Side-chain swaps in a minibinder against 4-oxalocrotonate tautomerase

The target, bacterial 4-oxalocrotonate tautomerase, had the sequence MGTIIPAPATVRKSWVIANVKVIEGVFTTEQKQDIIRKVTDAMVSIEGENMRPVTWVVVEEVKSGDWGIGGNPLSTEDVKKLAAGA

The starting binder, 79 residues long, had the sequence DNAFVMIYLEIRIGDPPIRITVTLPAGSGGSSKSDVKKAAEAQVKRNIKALKKRPDVSEEDAEEVKEIMYAIIDALLDL

Predicted structure:
């Protein structure tokens, strides 16, 4: 019977995963948990509540310097400067 | 006080899964939520246009994926 991965009423979609990548040191633990909650609610608002048990949100931190744009590695400091409008 | 984020969305509609990546740009330079939202939604529109070329993806499914991405973007902009 239905558990963590229940059979939804419609089998067209079997699961939905949002993977949210953020650079380390930008968000607190509480903020990352809030991302999980808010993104799940947003997804389910479109999918329908029956999809909630198979709607997964994963928050992954990318180490400072491991995210590159145009060949330029971004540090946590770089991202914070960009977010502050520098 | 909003930080830069990247969203990688993977939605399994049948097999293989639909995969869409969107970044929320930082460095929009004191940009309003509206400007950041427009940039993110432009990425979504391009991805959805490409998605609709897949013969295994219906118009209805592509539109649903688009709406899900918009809702995620809105949620992240409200952090």
């Amino acid at each position: 019977m239905g558990t963590i991965i229940p059979a939804p009423a419609t089998v067209r979609k079997s699961w939905v995963i949002a993977n949210v990548k953020v650079i380390e040191g930008v968000f607190t633990t509480e903020q990352k948990q809030d991302i999980i909650r808010k993104v799940t609610d947003a997804m389910v608002s479109i999918e329908g509540e029956n999809m909630r048990p198979v709607t997964w949100v994963v928050v992954e931190e990318v180490k400072s310097g491991d995210w590159g744009i145009g060949g330029n590695p971004l540090s946590t400091e770089d991202v914070k400067k960009l977010a502050a409008g520098a | 006080d909003n930080a830069f984020v990247m969203i990688y969305l993977e939605i399994r509609i049948g097999d293989p899964p639909i995969r869409i990546t969107v970044t929320l740009p930082a460095g929009s330079g004191g940009s309003s939520k509206s400007d950041v939202k427009k940039a993110a939604e432009a990425q979504v529109k391009r991805n959805i246009k490409a998605l609709k070329k897949r013969p295994d993806v219906s118009e209805e499914d592509a539109e649903e994926v688009k709406e899900i991405m918009y809702a995620i973007i809105d949620a992240l902009l409200d952090l």

The site had two main parts. The binder's first strand paired with a target strand through backbone hydrogen bonds to Ile17, Asn19 and Lys21, while its second helix lay against a largely nonpolar helical surface formed by target Ile35, Val39, Ala42, Met43 and Ile46. No binder was made or assayed, and all structures and binding effects here are predictions. Each trial was built on the parent, the best design so far, and its swaps were carried forward only if they improved on it.

In the first trial, adding A26V was predicted to make no difference to binding. Alanine in this binder loop rested on target Leu82, and the larger valine also reached Ala83, a small nonpolar gain with no evident benefit.

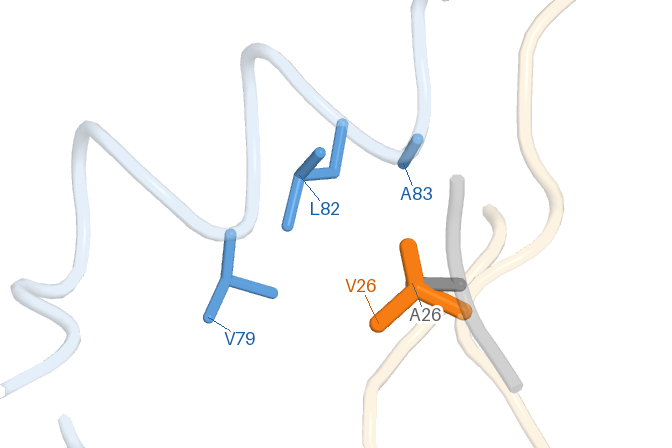
A26V near target Val79, Leu82 and Ala83, with the old side chain gray, the new one orange and target residues blue. Throughout, dashed lines are the polar contacts of just the one model drawn; a bond that most other predictions lack is treated as absent in the text.

The V5T/L76Y variant was expected to associate as readily as the parent. On the binder strand, threonine settled against target Val22, which valine had only grazed. On the helix, tyrosine met target Phe27 in place of leucine's partners, Ile35 and Val39, so gains and losses may have balanced.

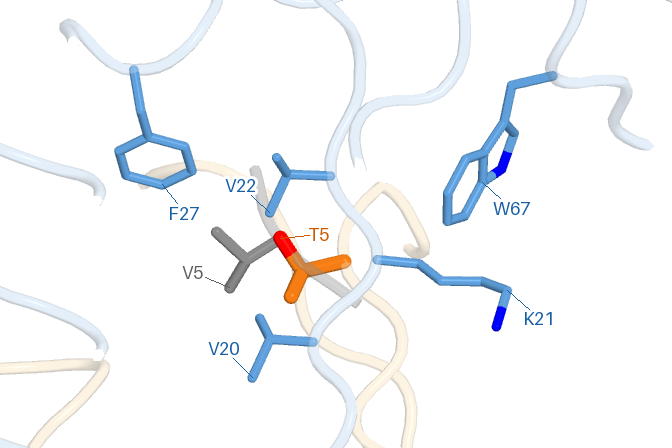
V5T with target Val20, Lys21, Val22, Phe27 and Trp67.

With M6R in place, the modelled binder engaged the target as well as the parent did. Methionine had hydrogen-bonded through its backbone to target Lys21 and lain against Lys21 and Trp67, whereas arginine made only glancing contact. The contacts did not explain why this loss was tolerated.

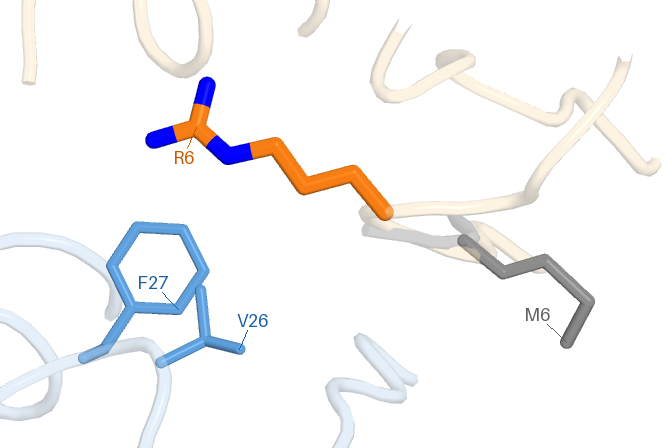
M6R with target Val26 and Phe27, the old binder superposed on the new pose.

For E67Y/I72R, the prediction was far poorer binding. Tyrosine lost the glutamate's contact with target Ile46. Isoleucine had sat on target Val39 and Met43, but arginine lay along Met43 and Ile46 and formed a salt bridge with Glu47. The pose shifted, and binder Ile68 and Ala71 left target Ile46 and Ala42, respectively. A charge on this nonpolar face was a plausible cause, although neither swap was tried alone.

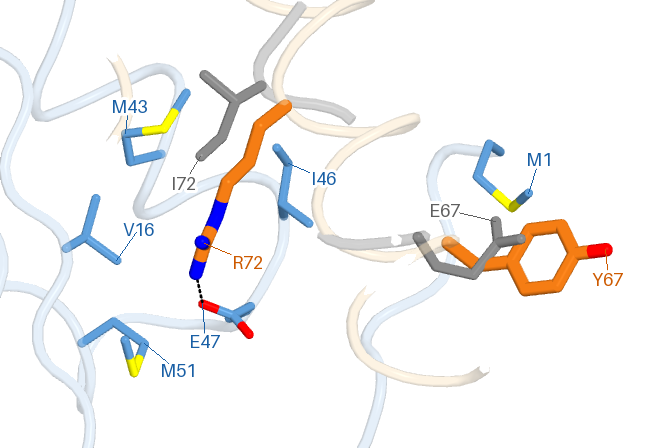
E67Y/I72R with target Val16, Met43, Ile46, Glu47 and Met51, the old binder superposed on the new pose.

Computationally, the binder carrying R12Y bound comparably to the parent. Arginine, in the loop after the first strand, had leaned on target Trp15. Tyrosine instead hydrogen-bonded to Ile17 through its backbone, which required no aromatic ring.

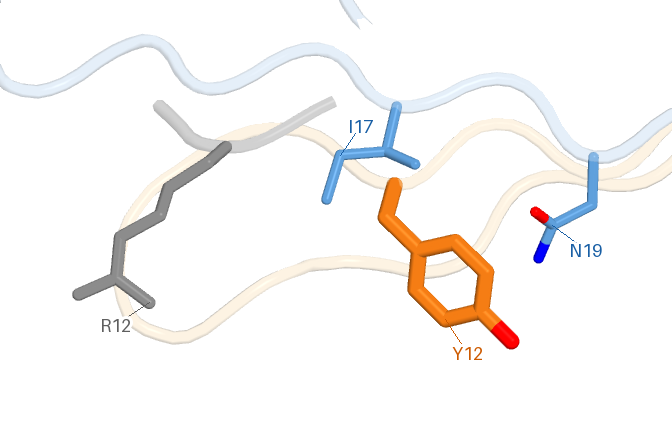
R12Y with target Ile17 and Asn19, the old binder superposed on the new pose.

Evaluation of E67D suggested unchanged binding. Aspartate, one methylene shorter than glutamate, kept both the negative charge and the contact with target Ile46.

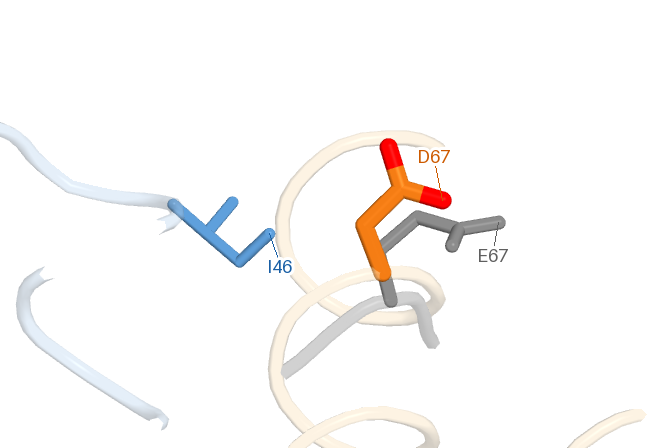
E67D beside target Ile46.

Adding L9S/L76F was predicted to weaken binding. Leucine and serine alike only brushed the target strand around Ile17 and Ala18, while phenylalanine retained target Ile35 and Val39 and added Val20. The contacts thus offered no clear cause. Serine may have removed nonpolar support from the binder's strand, or the ring may have crowded the helix.

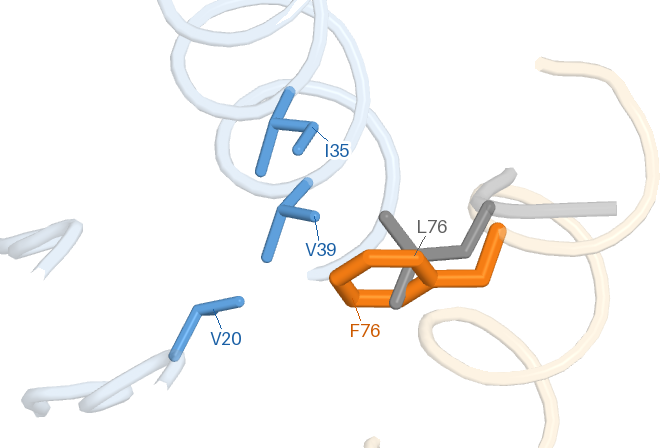
L76F among target Val20, Ile35 and Val39.

The A71L/L79Q variant was expected to associate about as readily as the parent. Leucine at binder position 71 touched target Ile46 instead of Ala42. At the binder's C-terminus, glutamine kept target Ile35 and added Phe27, although a polar amide is not an obvious match for either.

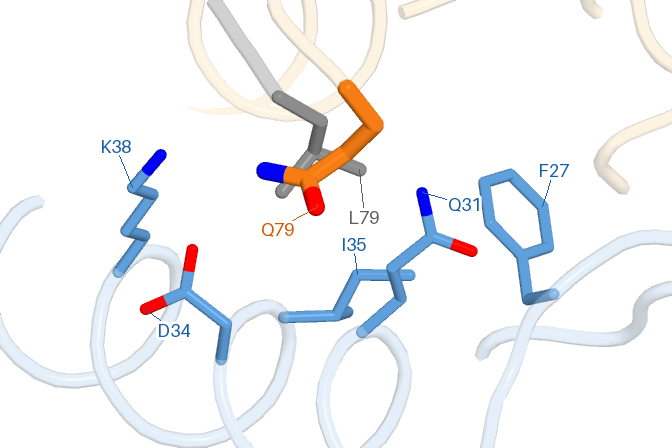
L79Q with target Phe27, Gln31, Asp34, Ile35 and Lys38.

With I11M/L79I in place, the target was predicted to be engaged better, and this design became the parent. Methionine lay on target Val16, as isoleucine had. At the terminus, leucine had rested on target Ile35 alone, whereas isoleucine also met Phe27, Gln31, Asp34 and Lys38, and binder Ala75 gained target Val39. The branched side chain may have seated the helix end more snugly, but its effect was not separated from that of I11M.

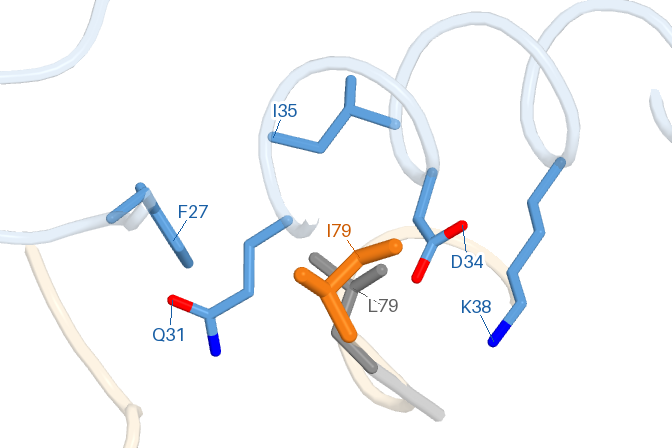
L79I with target Phe27, Gln31, Asp34, Ile35 and Lys38.

For M6L, the computed result was that binding was unaffected. In the new parent, binder Met6 lay against target Trp67, Ile69 and Leu74. Leucine kept Trp67 and traded the others for packing and a backbone hydrogen bond with Lys21.

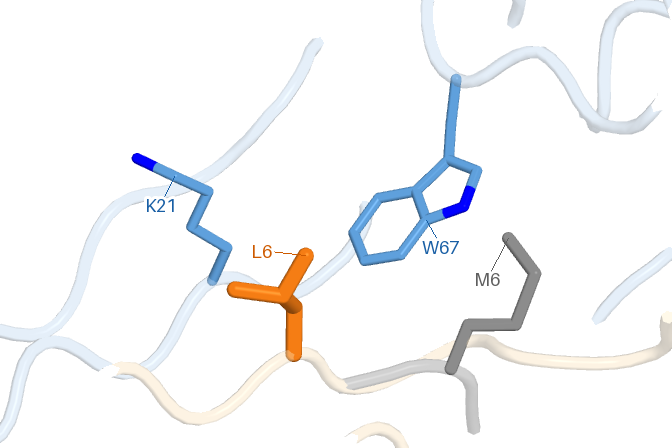
M6L with target Lys21 and Trp67, the old binder superposed on the new pose.

Computationally, the M6K/I68V binder bound on a par with the parent. Lysine also touched target Trp67 and hydrogen-bonded to the Lys21 backbone, again suggesting a permissive position. On the helix, the shorter valine lost target Glu47 but held the nonpolar Met43 and Ile46.

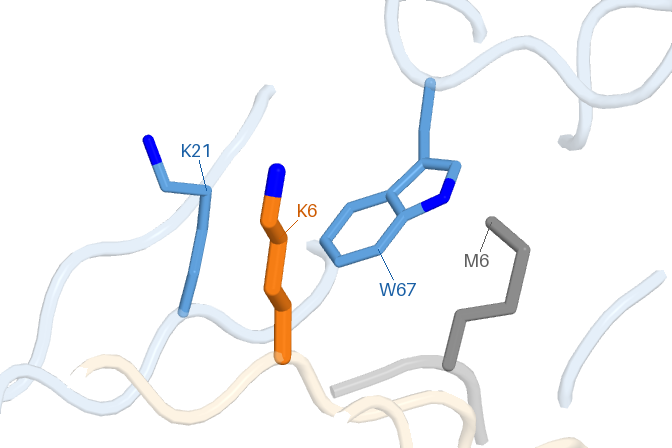
M6K with target Lys21 and Trp67, the old binder superposed on the new pose.

Evaluating R12F/D56V pointed to no change in binding. Phenylalanine preserved the backbone hydrogen bond that arginine made to target Ile17 in this parent, and added packing against that residue. Binder position 56 had no lasting target contact as either aspartate or valine.

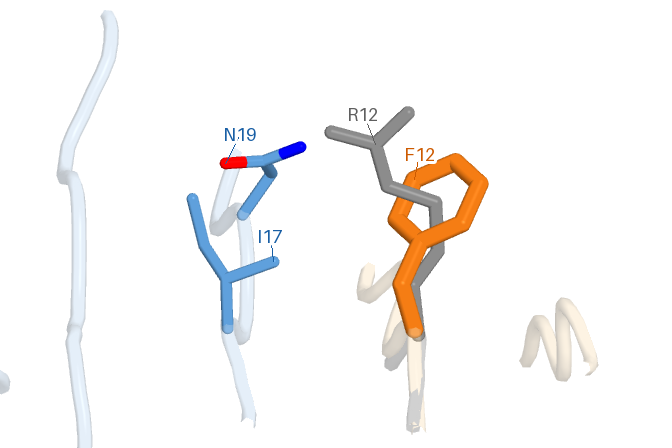
R12F beside target Ile17 and Asn19.

Adding R12S was predicted to tighten binding, and it was carried into the next parent. In place of arginine's bond to target Ile17, serine hydrogen-bonded to the backbone of Ser14 and Trp15, paired its own backbone with Trp15 and packed against it. Binder Leu76 also gained target Val20. A short hydroxyl-bearing side chain probably let this loop approach the target backbone more closely than arginine, tyrosine or phenylalanine allowed.

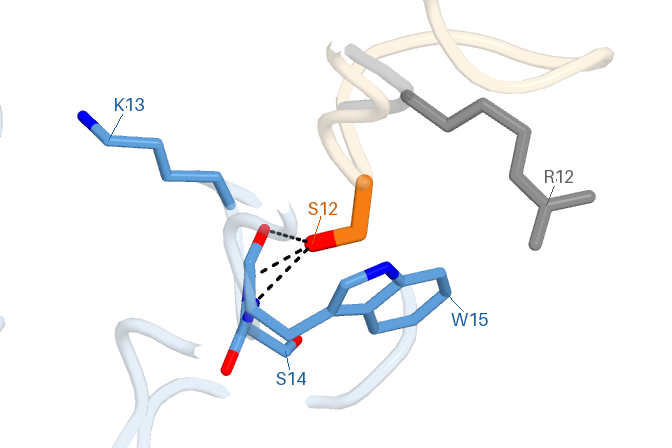
R12S with target Lys13, Ser14 and Trp15, the old binder superposed on the new pose.

The G27A variant was expected to associate as readily as the parent. Glycine in this binder loop had no persistent contact, and alanine only skimmed target Leu82 and Ala83, presumably too lightly to matter.

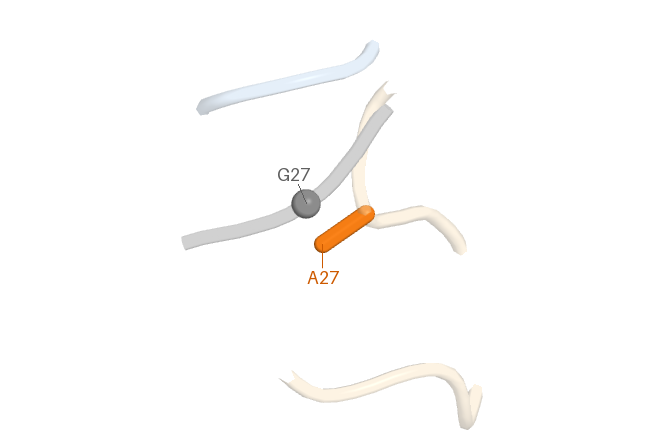
G27A, with no target residue near enough to be drawn.

With Y8T/I13R in place, modelled engagement of the target matched the parent's. Threonine gave up tyrosine's packing on target Asn19 but kept the backbone hydrogen bond, suggesting that strand pairing mattered more than the ring. Arginine lost isoleucine's contact with target Lys13, where like charges would tend to repel.

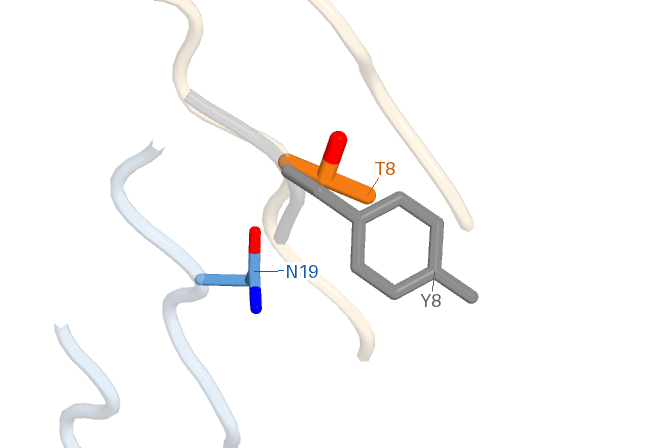
Y8T beside target Asn19.

For I13A/E64D, the prediction was poorer binding. Alanine touched target Trp15 instead of Lys13, and the shorter acid moved its salt bridge from target Lys13 to Arg12. The pose shifted, with binder Val5 leaving target Val22 and binder Met6 losing its hold on target Lys21. Because losing the Ile13 contact had been tolerated in the preceding trial, aspartate's reduced reach was the likelier cause, though it was not isolated.

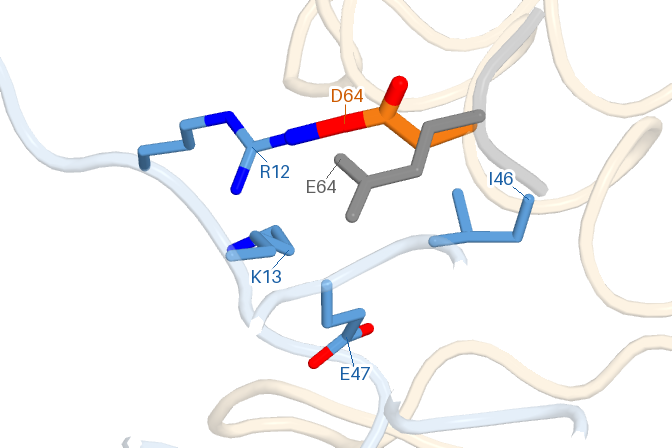
E64D with target Arg12, Lys13, Ile46 and Glu47.

Computationally, the binder carrying F4L bound much as the parent did. Phenylalanine had rested on target Val79 and Leu82, whereas leucine met Trp67, apparently an even exchange of nonpolar partners.

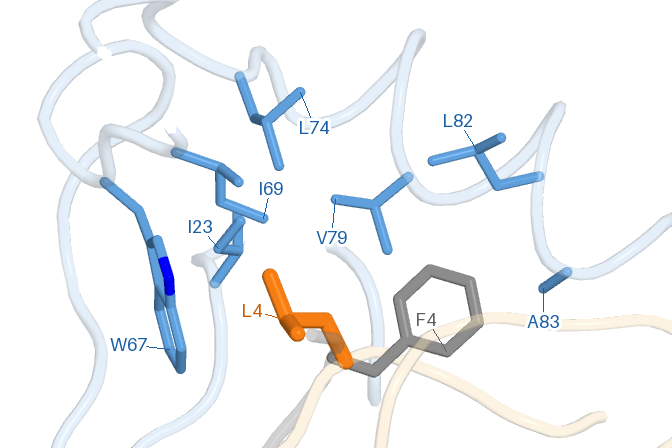
F4L with target Ile23, Trp67, Ile69, Leu74, Val79, Leu82 and Ala83.

The best design overall carried I11M/R12S/L79I. It had a confidently modelled interface and was predicted to bind far better than the starting binder. Its sequence was DNAFVMIYLEMSIGDPPIRITVTLPAGSGGSSKSDVKKAAEAQVKRNIKALKKRPDVSEEDAEEVKEIMYAIIDALLDI

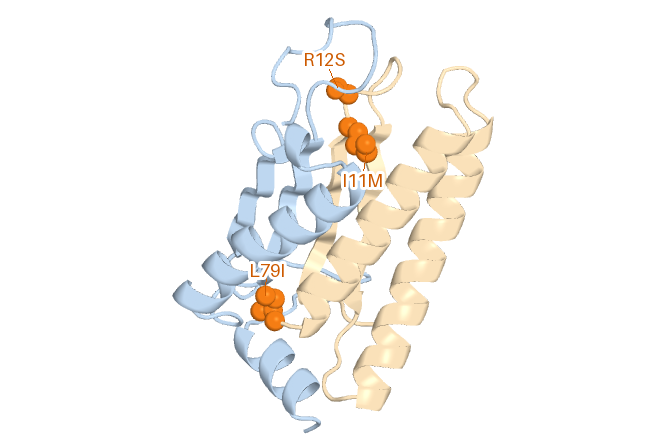
The final complex, with the target pale blue, the binder pale orange and side chains that differ from the start as orange spheres.

Taken together, the predictions favored a binder strand paired through positions 6, 8 and 10 with target Lys21, Asn19 and Ile17, and extended by a small hydrogen-bonding serine at 12 against Ser14 and Trp15. On the helix they favored nonpolar side chains at 68, 72 and 76, covering target Ile46, Met43, Val39 and Ile35. Isoleucine at 79, against target Phe27 and Ile35, was favored together with methionine at 11 on target Val16. Binder positions 4, 6, 8 and 26 accepted other side chains without predicted gain, as did 12 when given aromatic rings.

The changes to avoid were identified only in pairs: arginine at binder position 72 with tyrosine at 67, serine at 9 with phenylalanine at 76, and aspartate at 64 with alanine at 13. The cautious reading was to keep the helix face uncharged over target Val39 and Met43, position 9 hydrophobic, and a glutamate at 64 long enough to reach target Lys13.